# Side-chain swaps in a nanobody against a helix-turn-helix protein

The target is a helix-turn-helix domain-containing protein from Paenibacillaceae.

Target sequence: MTKKLGQDFVEFMEEANQIPEVKEYLTSFSVVIGDLVMARRLQLGWTQKQLAERADTTQARISQIEAAHEGVKMGTINKVFKALGLSNINPEYREDAAGKQFIGI

Starting nanobody, numbered sequentially: EVQLVESGGGLVQPGRSLTLSCAASGSPIGKLVMGWYRQAPGKQRELVAAIAPHFTNYADSVKGRFTISRDNAKNSIYLQMNSLRPEDTALYYCARLLRRADGLAYWGQGTQVTVSS

In silico complex, binder last:
Amino acid sequence: MTKKLGQDFVEFMEEANQIPEVKEYLTSFSVVIGDLVMARRLQLGWTQKQLAERADTTQARISQIEAAHEGVKMGTINKVFKALGLSNINPEYREDAAGKQFIGI
Amino acid sequence: EVQLVESGGGLVQPGRSLTLSCAASGSPIGKLVMGWYRQAPGKQRELVAAIAPHFTNYADSVKGRFTISRDNAKNSIYLQMNSLRPEDTALYYCARLLRRADGLAYWGQGTQVTVSS
Repeated sequence: MTKKLGQDFVEFMEEANQIPEVKEYLTSFSVVIGDLVMARRLQLGWTQKQLAERADTTQARISQIEAAHEGVKMGTINKVFKALGLSNINPEYREDAAGKQFIGI
Repeated sequence: EVQLVESGGGLVQPGRSLTLSCAASGSPIGKLVMGWYRQAPGKQRELVAAIAPHFTNYADSVKGRFTISRDNAKNSIYLQMNSLRPEDTALYYCARLLRRADGLAYWGQGTQVTVSS
């Protein structure tokens, strides 16, 4: 039987989303980026060292990114996503954070 | 390369306790969503417990008996299993749960837990 895409994570998040502090942490940019980098690297069949070589950085830096380390420079993130073949990003926003007030526009 | 190595399984009598360990190497796991899965013969793999910073969750069948924990200094997670029952017999896996993985999960080799008289 094929495992459903992301089902275990979705179920975990459903309960976590009831705790604002946990939800804020799990949706922070560094955590999301780390998950995306690791998932794409695994999809490509690459080791962290191989990704580091392609991105002109170090294996230690890749490890930090994948572990959601907040101190990684955006320039390094750019090189890593370029090596991974990023073509576009489609962010999703919460309505209450991104919406203009519909009153007085 | 990230590697997950499970240990601590064994043969125990019903009602006894075991602690499973999962040591991660190649990457820190302290900020990640990690979990313990189990698979009994002829059954599908099921999530038993999951941990993230400030949050844990458990399958209903183990709630109150099992406790997941993390030791960031040892880059490890643990599963404390109390009041073991024969139906807890399974191969137990440590895994990193990925939010966007197209069905991919990163797993260890597993450690066998057998609960019988």

Nothing here is measured: structures and effects on binding alike are computed predictions.

## Variant 1

Problem: The binder's Pro28 rests on target Ala67, and its His54 grazes target Glu21 and Val22. What follows from swapping Pro28 to Thr and His54 to Asn?

Solution: The ranking hardly moves, so the start remains the parent sequence. Thr28 hydrogen-bonds to target His69 and Asn54 stays peripheral. Packing lost elsewhere may offset the new bond.

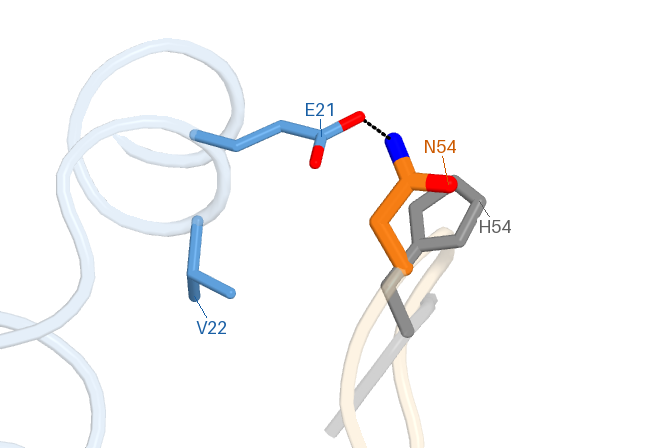
His54 (gray) to Asn (orange), with target Glu21 and Val22 (blue). Only one of the repeated predictions is pictured each time, with dashes for its possible hydrogen bonds; the text counts only contacts that most of the models share.

## Variant 2

Problem: In CDR1, Lys31 lies against target Tyr25 and Ala68, while Ala52 in CDR2 has no steady partner. How do Lys31 to Ile and Ala52 to Ser fare?

Solution: This variant ranks lower. It cannot be placed reliably on the target, so contacts offer no explanation.

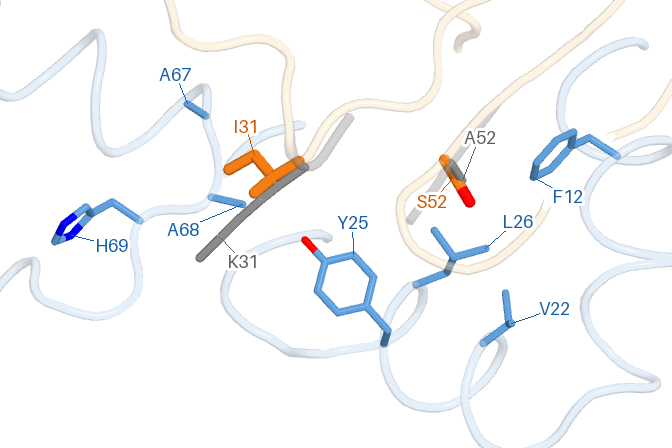
Lys31 to Ile and Ala52 to Ser, overlaid on the parent's pose near target Phe12, Tyr25 and Ala68.

## Variant 3

Problem: Binder residues Val33 and Leu97 both meet target Phe9. What about Val33 to Gly with Leu97 to Phe?

Solution: Binding is predicted to be weaker, and the pose is uncertain. Glycine may leave a gap beside the target's ring, or phenylalanine may crowd it.

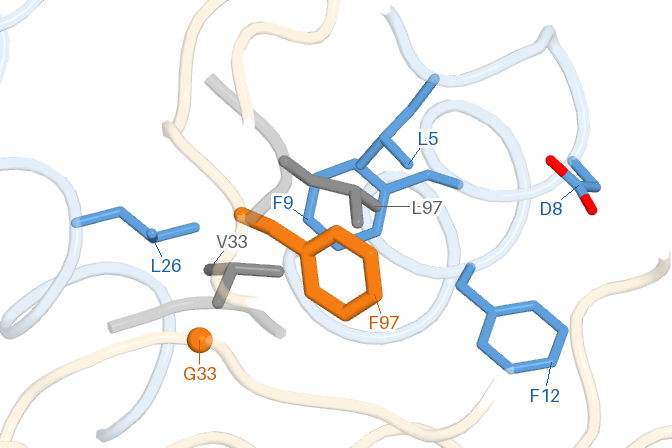
Val33 to Gly and Leu97 to Phe, with target Phe9 and Phe12.

## Variant 4

Problem: Val33 touches target Phe9, and Pro53 in CDR2 touches target Tyr25. What do Val33 to Leu and Pro53 to Leu do?

Solution: The calculation favors the pair, which becomes the parent sequence. Leu33 reaches target Phe9, Phe12 and Met13, while Leu53 meets target Glu21 and Tyr25. Fuller coverage of the phenylalanine patch is a plausible reason, though neither swap is tested alone.

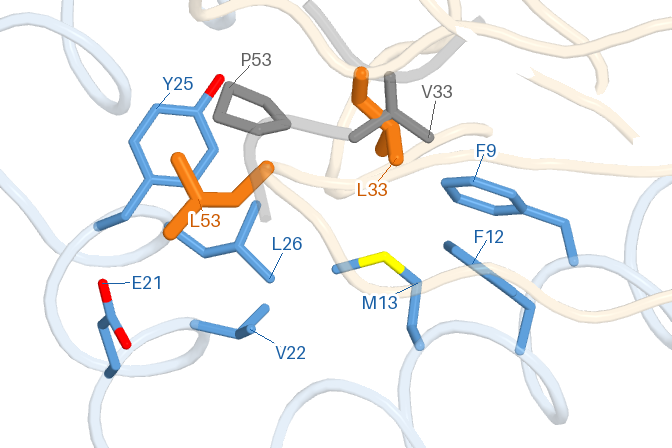
Val33 to Leu and Pro53 to Leu, with target Phe9, Phe12, Met13 and Tyr25.

## Variant 5

Problem: The binder's Tyr58 makes no steady contact, and Ala105 in CDR3 only brushes target Leu42. Where do Tyr58 to Phe and Ala105 to Pro rank?

Solution: Higher, and both swaps join the parent sequence. Neither new residue holds the target steadily, but binder Arg99 gains packing with target Asp35, and binder Tyr106 with target Leu42. Proline may help indirectly by shaping the loop.

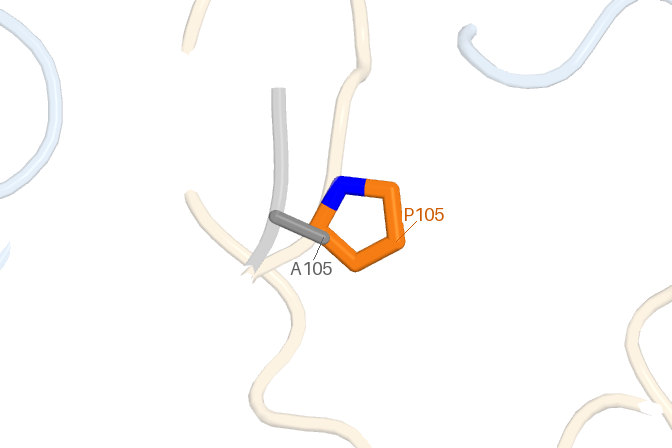
Ala105 to Pro, with no target residue near enough to draw.

## Variant 6

Problem: The binder's Ser27 sits against target Ser63, and its Arg100 against target Ala39. What comes of Ser27 to Gly and Arg100 to Ile?

Solution: A weaker binder is expected. Ile100 contacts target Asp35, Leu36 and Ala39, but Gly27 nearly loses its partner. Binder Arg99 and Tyr106 also give up packing, which may outweigh isoleucine's gains.

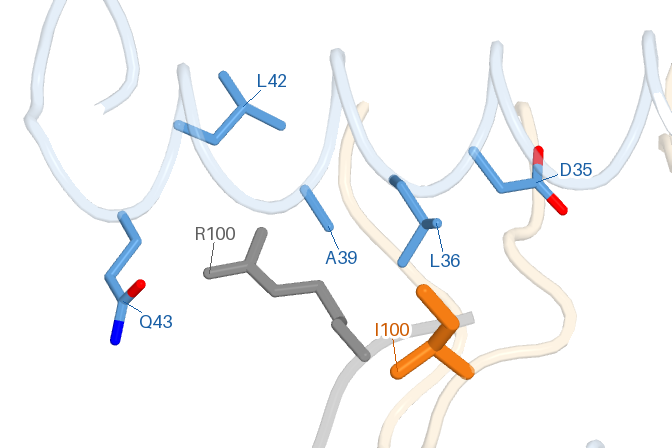
Arg100 to Ile, with target Asp35, Leu36 and Ala39.

## Variant 7

Problem: In CDR2, Leu53 meets target Tyr25 and His54 meets target Glu21. How do Leu53 to Trp and His54 to Asn compare?

Solution: They rank about level with the parent sequence, which stays. Trp53 spans target Glu21, Val22 and Tyr25, but Asn54 makes little contact and binder Lys31 loses its backbone hydrogen bond to target Tyr25. These changes may cancel.

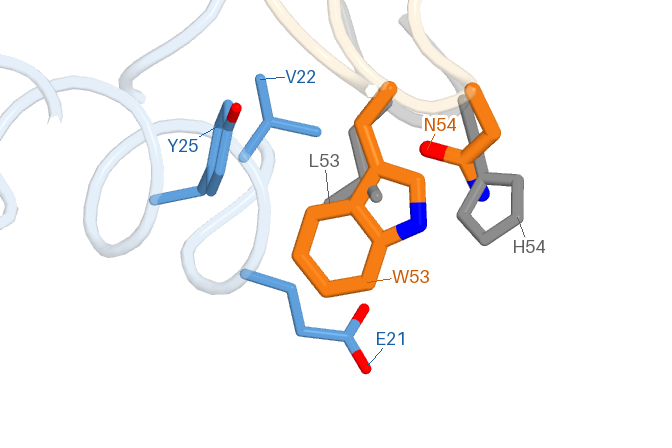
Leu53 to Trp and His54 to Asn, with target Glu21, Val22 and Tyr25.

## Variant 8

Problem: The binder's Gly30 skims target Tyr25. Its Arg96 engages the target through a salt bridge to Asp35, packing against Met38 and a hydrogen bond to the Glu66 backbone. What happens with Gly30 to Asp and Arg96 to Gly?

Solution: The variant ranks far lower, with no dependable pose. Losing arginine's interactions is a likely cause, although Asp30 may contribute.

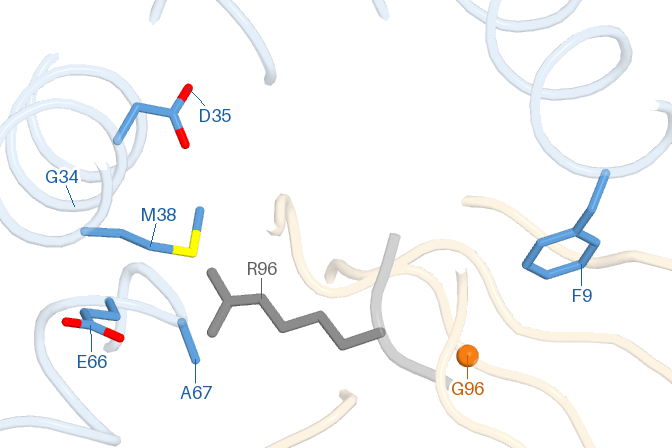
Arg96 to Gly, with target Asp35, Met38 and Glu66.

## Variant 9

Problem: The binder's Ala52 now nestles against target Phe12 and Leu26, while Arg96 pairs with target Asp35. What about Ala52 to Gly and Arg96 to Leu?

Solution: The calculation strongly disfavors them and finds no convincing placement. Leucine cannot supply arginine's polar bonds, and glycine removes a packing methyl group; either loss could matter.

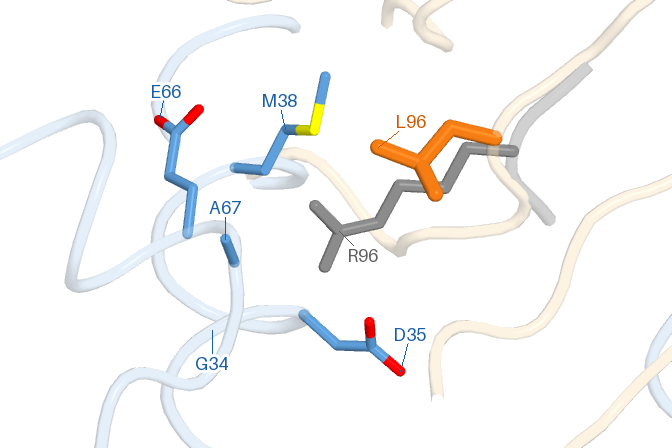
Arg96 to Leu, overlaid on the parent's pose near target Asp35, Met38 and Glu66.

## Variant 10

Problem: Binder Lys31 contacts target Tyr25 and Ala68 and forms a salt bridge with target Glu70. Binder Asn57 engages target Phe12 and Glu15. How do Lys31 to Glu and Asn57 to His fare?

Solution: The variant is predicted to bind more weakly. His57 preserves asparagine's contacts, whereas Glu31 keeps only target Tyr25. Reversing the charge near an acidic residue is the likelier cost.

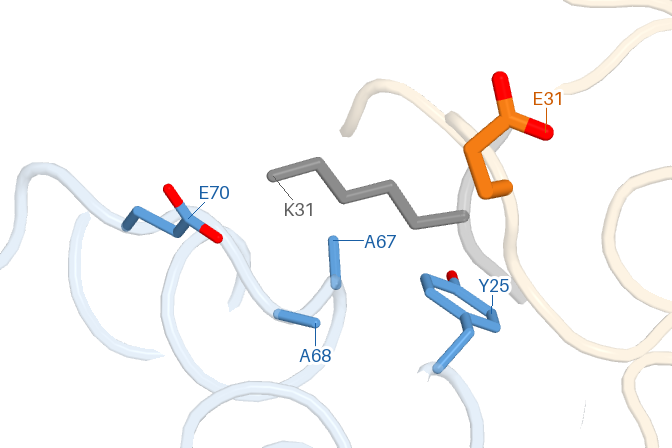
Lys31 to Glu, with target Tyr25, Ala68 and Glu70.

## Variant 11

Problem: The binder's Leu33 covers target Phe9 and Phe12, and its Arg100 touches target Ala39. Where do Leu33 to Val and Arg100 to Ile land?

Solution: Below the parent sequence. Val33 scarcely reaches the two rings, Ile100 meets target Asp35 and Leu36, and binder Tyr106 leaves target Leu42, as in variant 6. Either swap could be responsible.

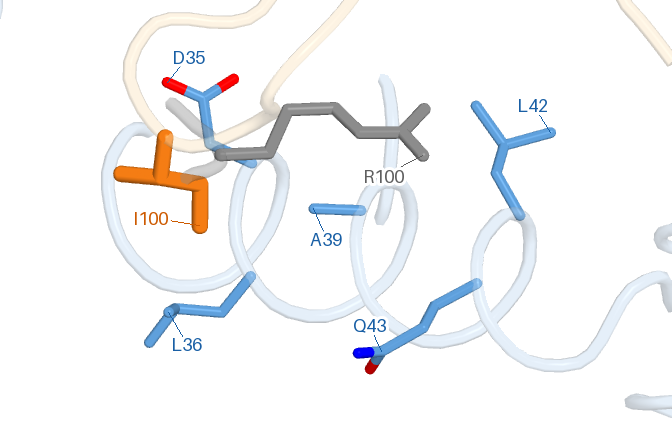
Arg100 to Ile, with target Asp35, Leu36 and Leu42.

## Variant 12

Problem: In CDR2, Ala52 fits against target Phe12 and Leu26, and Leu53 against target Tyr25. What follows from Ala52 to Leu and Leu53 to Phe?

Solution: Much weaker binding is predicted. Both new residues touch target Tyr25, and Leu52 loses target Phe12. Since position 53 accepts tryptophan in variant 7, crowding at 52 seems the better explanation.

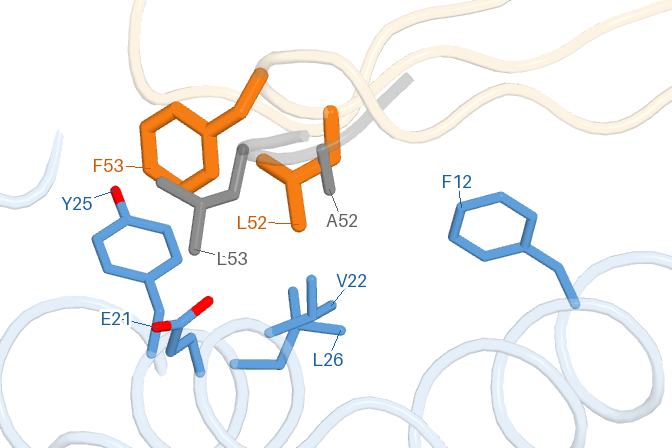
Ala52 to Leu and Leu53 to Phe, with target Phe12, Tyr25 and Leu26.

## Variant 13

Problem: Leu32 in CDR1 leans on target Ala67, and Asp102 in CDR3 grazes target Gly6. What do Leu32 to Asn and Asp102 to Pro bring?

Solution: The pair is disfavored by the calculation. Pro102 settles against target Gly6, Phe9 and Val10, but Asn32 makes only glancing contacts, and binder Leu33 and Ala52 lose target Phe12. A polar residue at 32 may unsettle its neighbors.

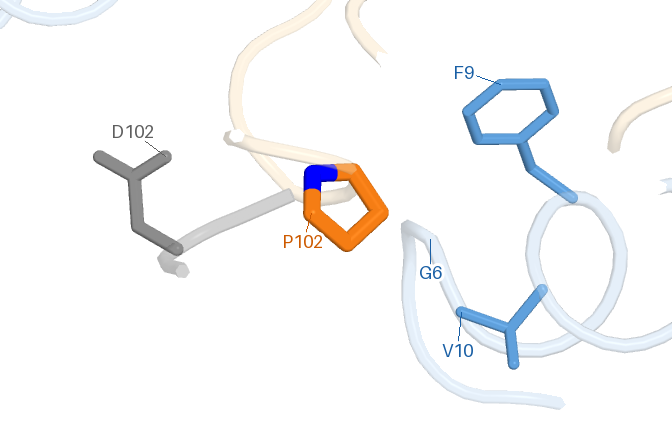
Asp102 to Pro near target Gly6, Phe9 and Val10, with the parent overlaid on the new pose.

## Variant 14

Problem: In CDR3, Leu98 presses on target Asp35 and Met38, while Gly103 brushes target Leu5 and Gly6. How do Leu98 to Tyr and Gly103 to Pro rank?

Solution: Far lower. The binder shifts, Tyr98 keeps only target Met38, and binder Glu1 loses its salt bridge to target Arg41. The bulkier ring or the restricted backbone may displace the loop.

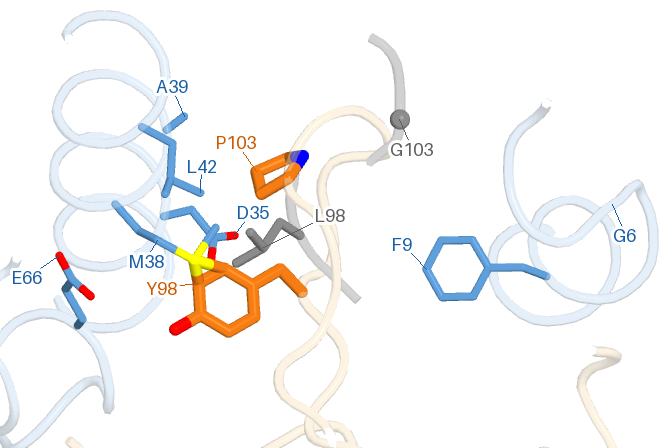
Leu98 to Tyr and Gly103 to Pro, with target Asp35, Met38 and Leu42.

## Variant 15

Problem: The binder's Leu32 contacts target Ala67, and its Leu53 contacts target Tyr25. What about Leu32 to Gln with Leu53 to Pro?

Solution: This is expected to be a much weaker binder, and no trustworthy pose emerges. The starting nanobody accommodates Pro53, so suspicion falls on another polar replacement for Leu32.

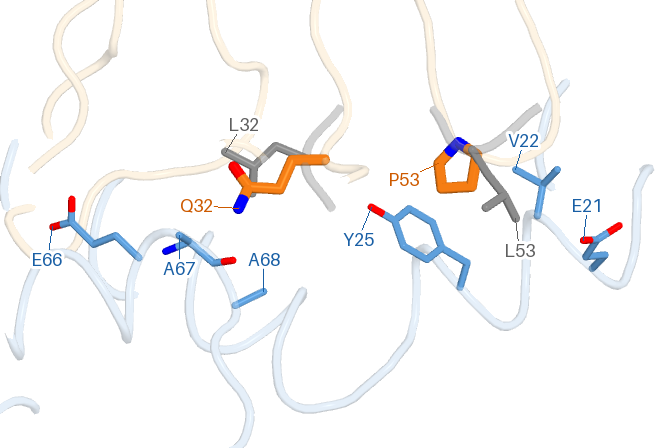
Leu32 to Gln and Leu53 to Pro, overlaid on the parent's pose near target Tyr25 and Ala67.

## Variant 16

Problem: Binder Leu53 rests on target Tyr25, and binder Asp102 just reaches target Gly6. What comes of Leu53 to Pro and Asp102 to Pro?

Solution: The variant is predicted to bind much more tightly and becomes the parent sequence. Pro53 retains target Tyr25, while Pro102 fits against target Gly6, Phe9 and Val10. Replacing a charge with a nonpolar ring plausibly suits this patch, though neither swap is isolated. Each also appears in a lower-ranked variant that replaces Leu32, which suggests that this leucine matters.

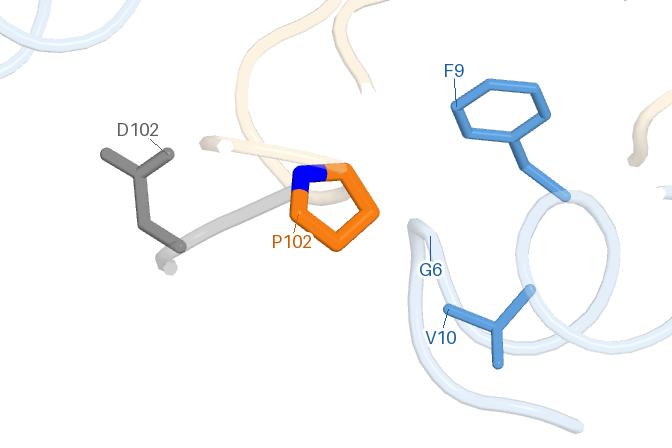
Asp102 to Pro beside target Gly6, Phe9 and Val10, with the parent superimposed on the new pose.

## What the target wants

Variant 16 is the best overall and ranks far above the start. It carries Val33 to Leu, Tyr58 to Phe, Asp102 to Pro and Ala105 to Pro.

Final sequence: EVQLVESGGGLVQPGRSLTLSCAASGSPIGKLLMGWYRQAPGKQRELVAAIAPHFTNFADSVKGRFTISRDNAKNSIYLQMNSLRPEDTALYYCARLLRRAPGLPYWGQGTQVTVSS

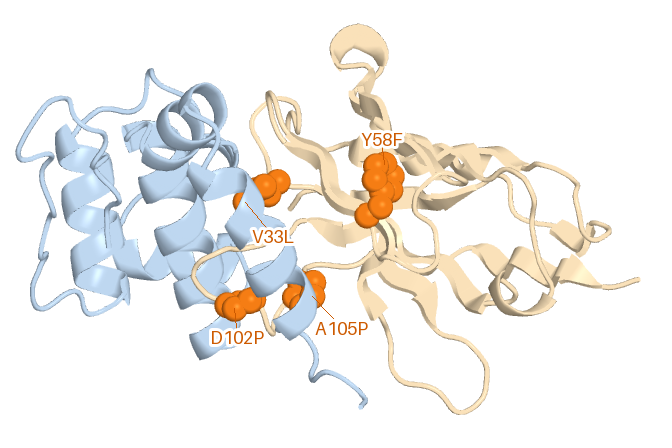
The final complex, with the target pale blue, the binder pale orange and side chains that differ from the start as orange spheres.

The swaps come in pairs, so preferences at single positions are inferences. The predictions favor nonpolar side chains around target Phe9, supplied by binder Leu33, Leu97 and Pro102, with Pro105 against target Leu5. They also favor keeping Leu32 on target Ala67, Leu98 on target Met38 and a small alanine at binder position 52. Position 53, facing target Tyr25, accepts several nonpolar shapes.

Long, positive side chains are preferred at binder positions 31 and 96. Lys31 pairs with target Glu70, while Arg96 holds target Met38 and the Glu66 backbone, although its salt bridge is absent from the final model.

The predictions argue against an acid at binder position 31, polar residues at 32, shorter side chains at 33, bulk at 52, losing Arg96, isoleucine at 100, and Tyr98 combined with Pro103.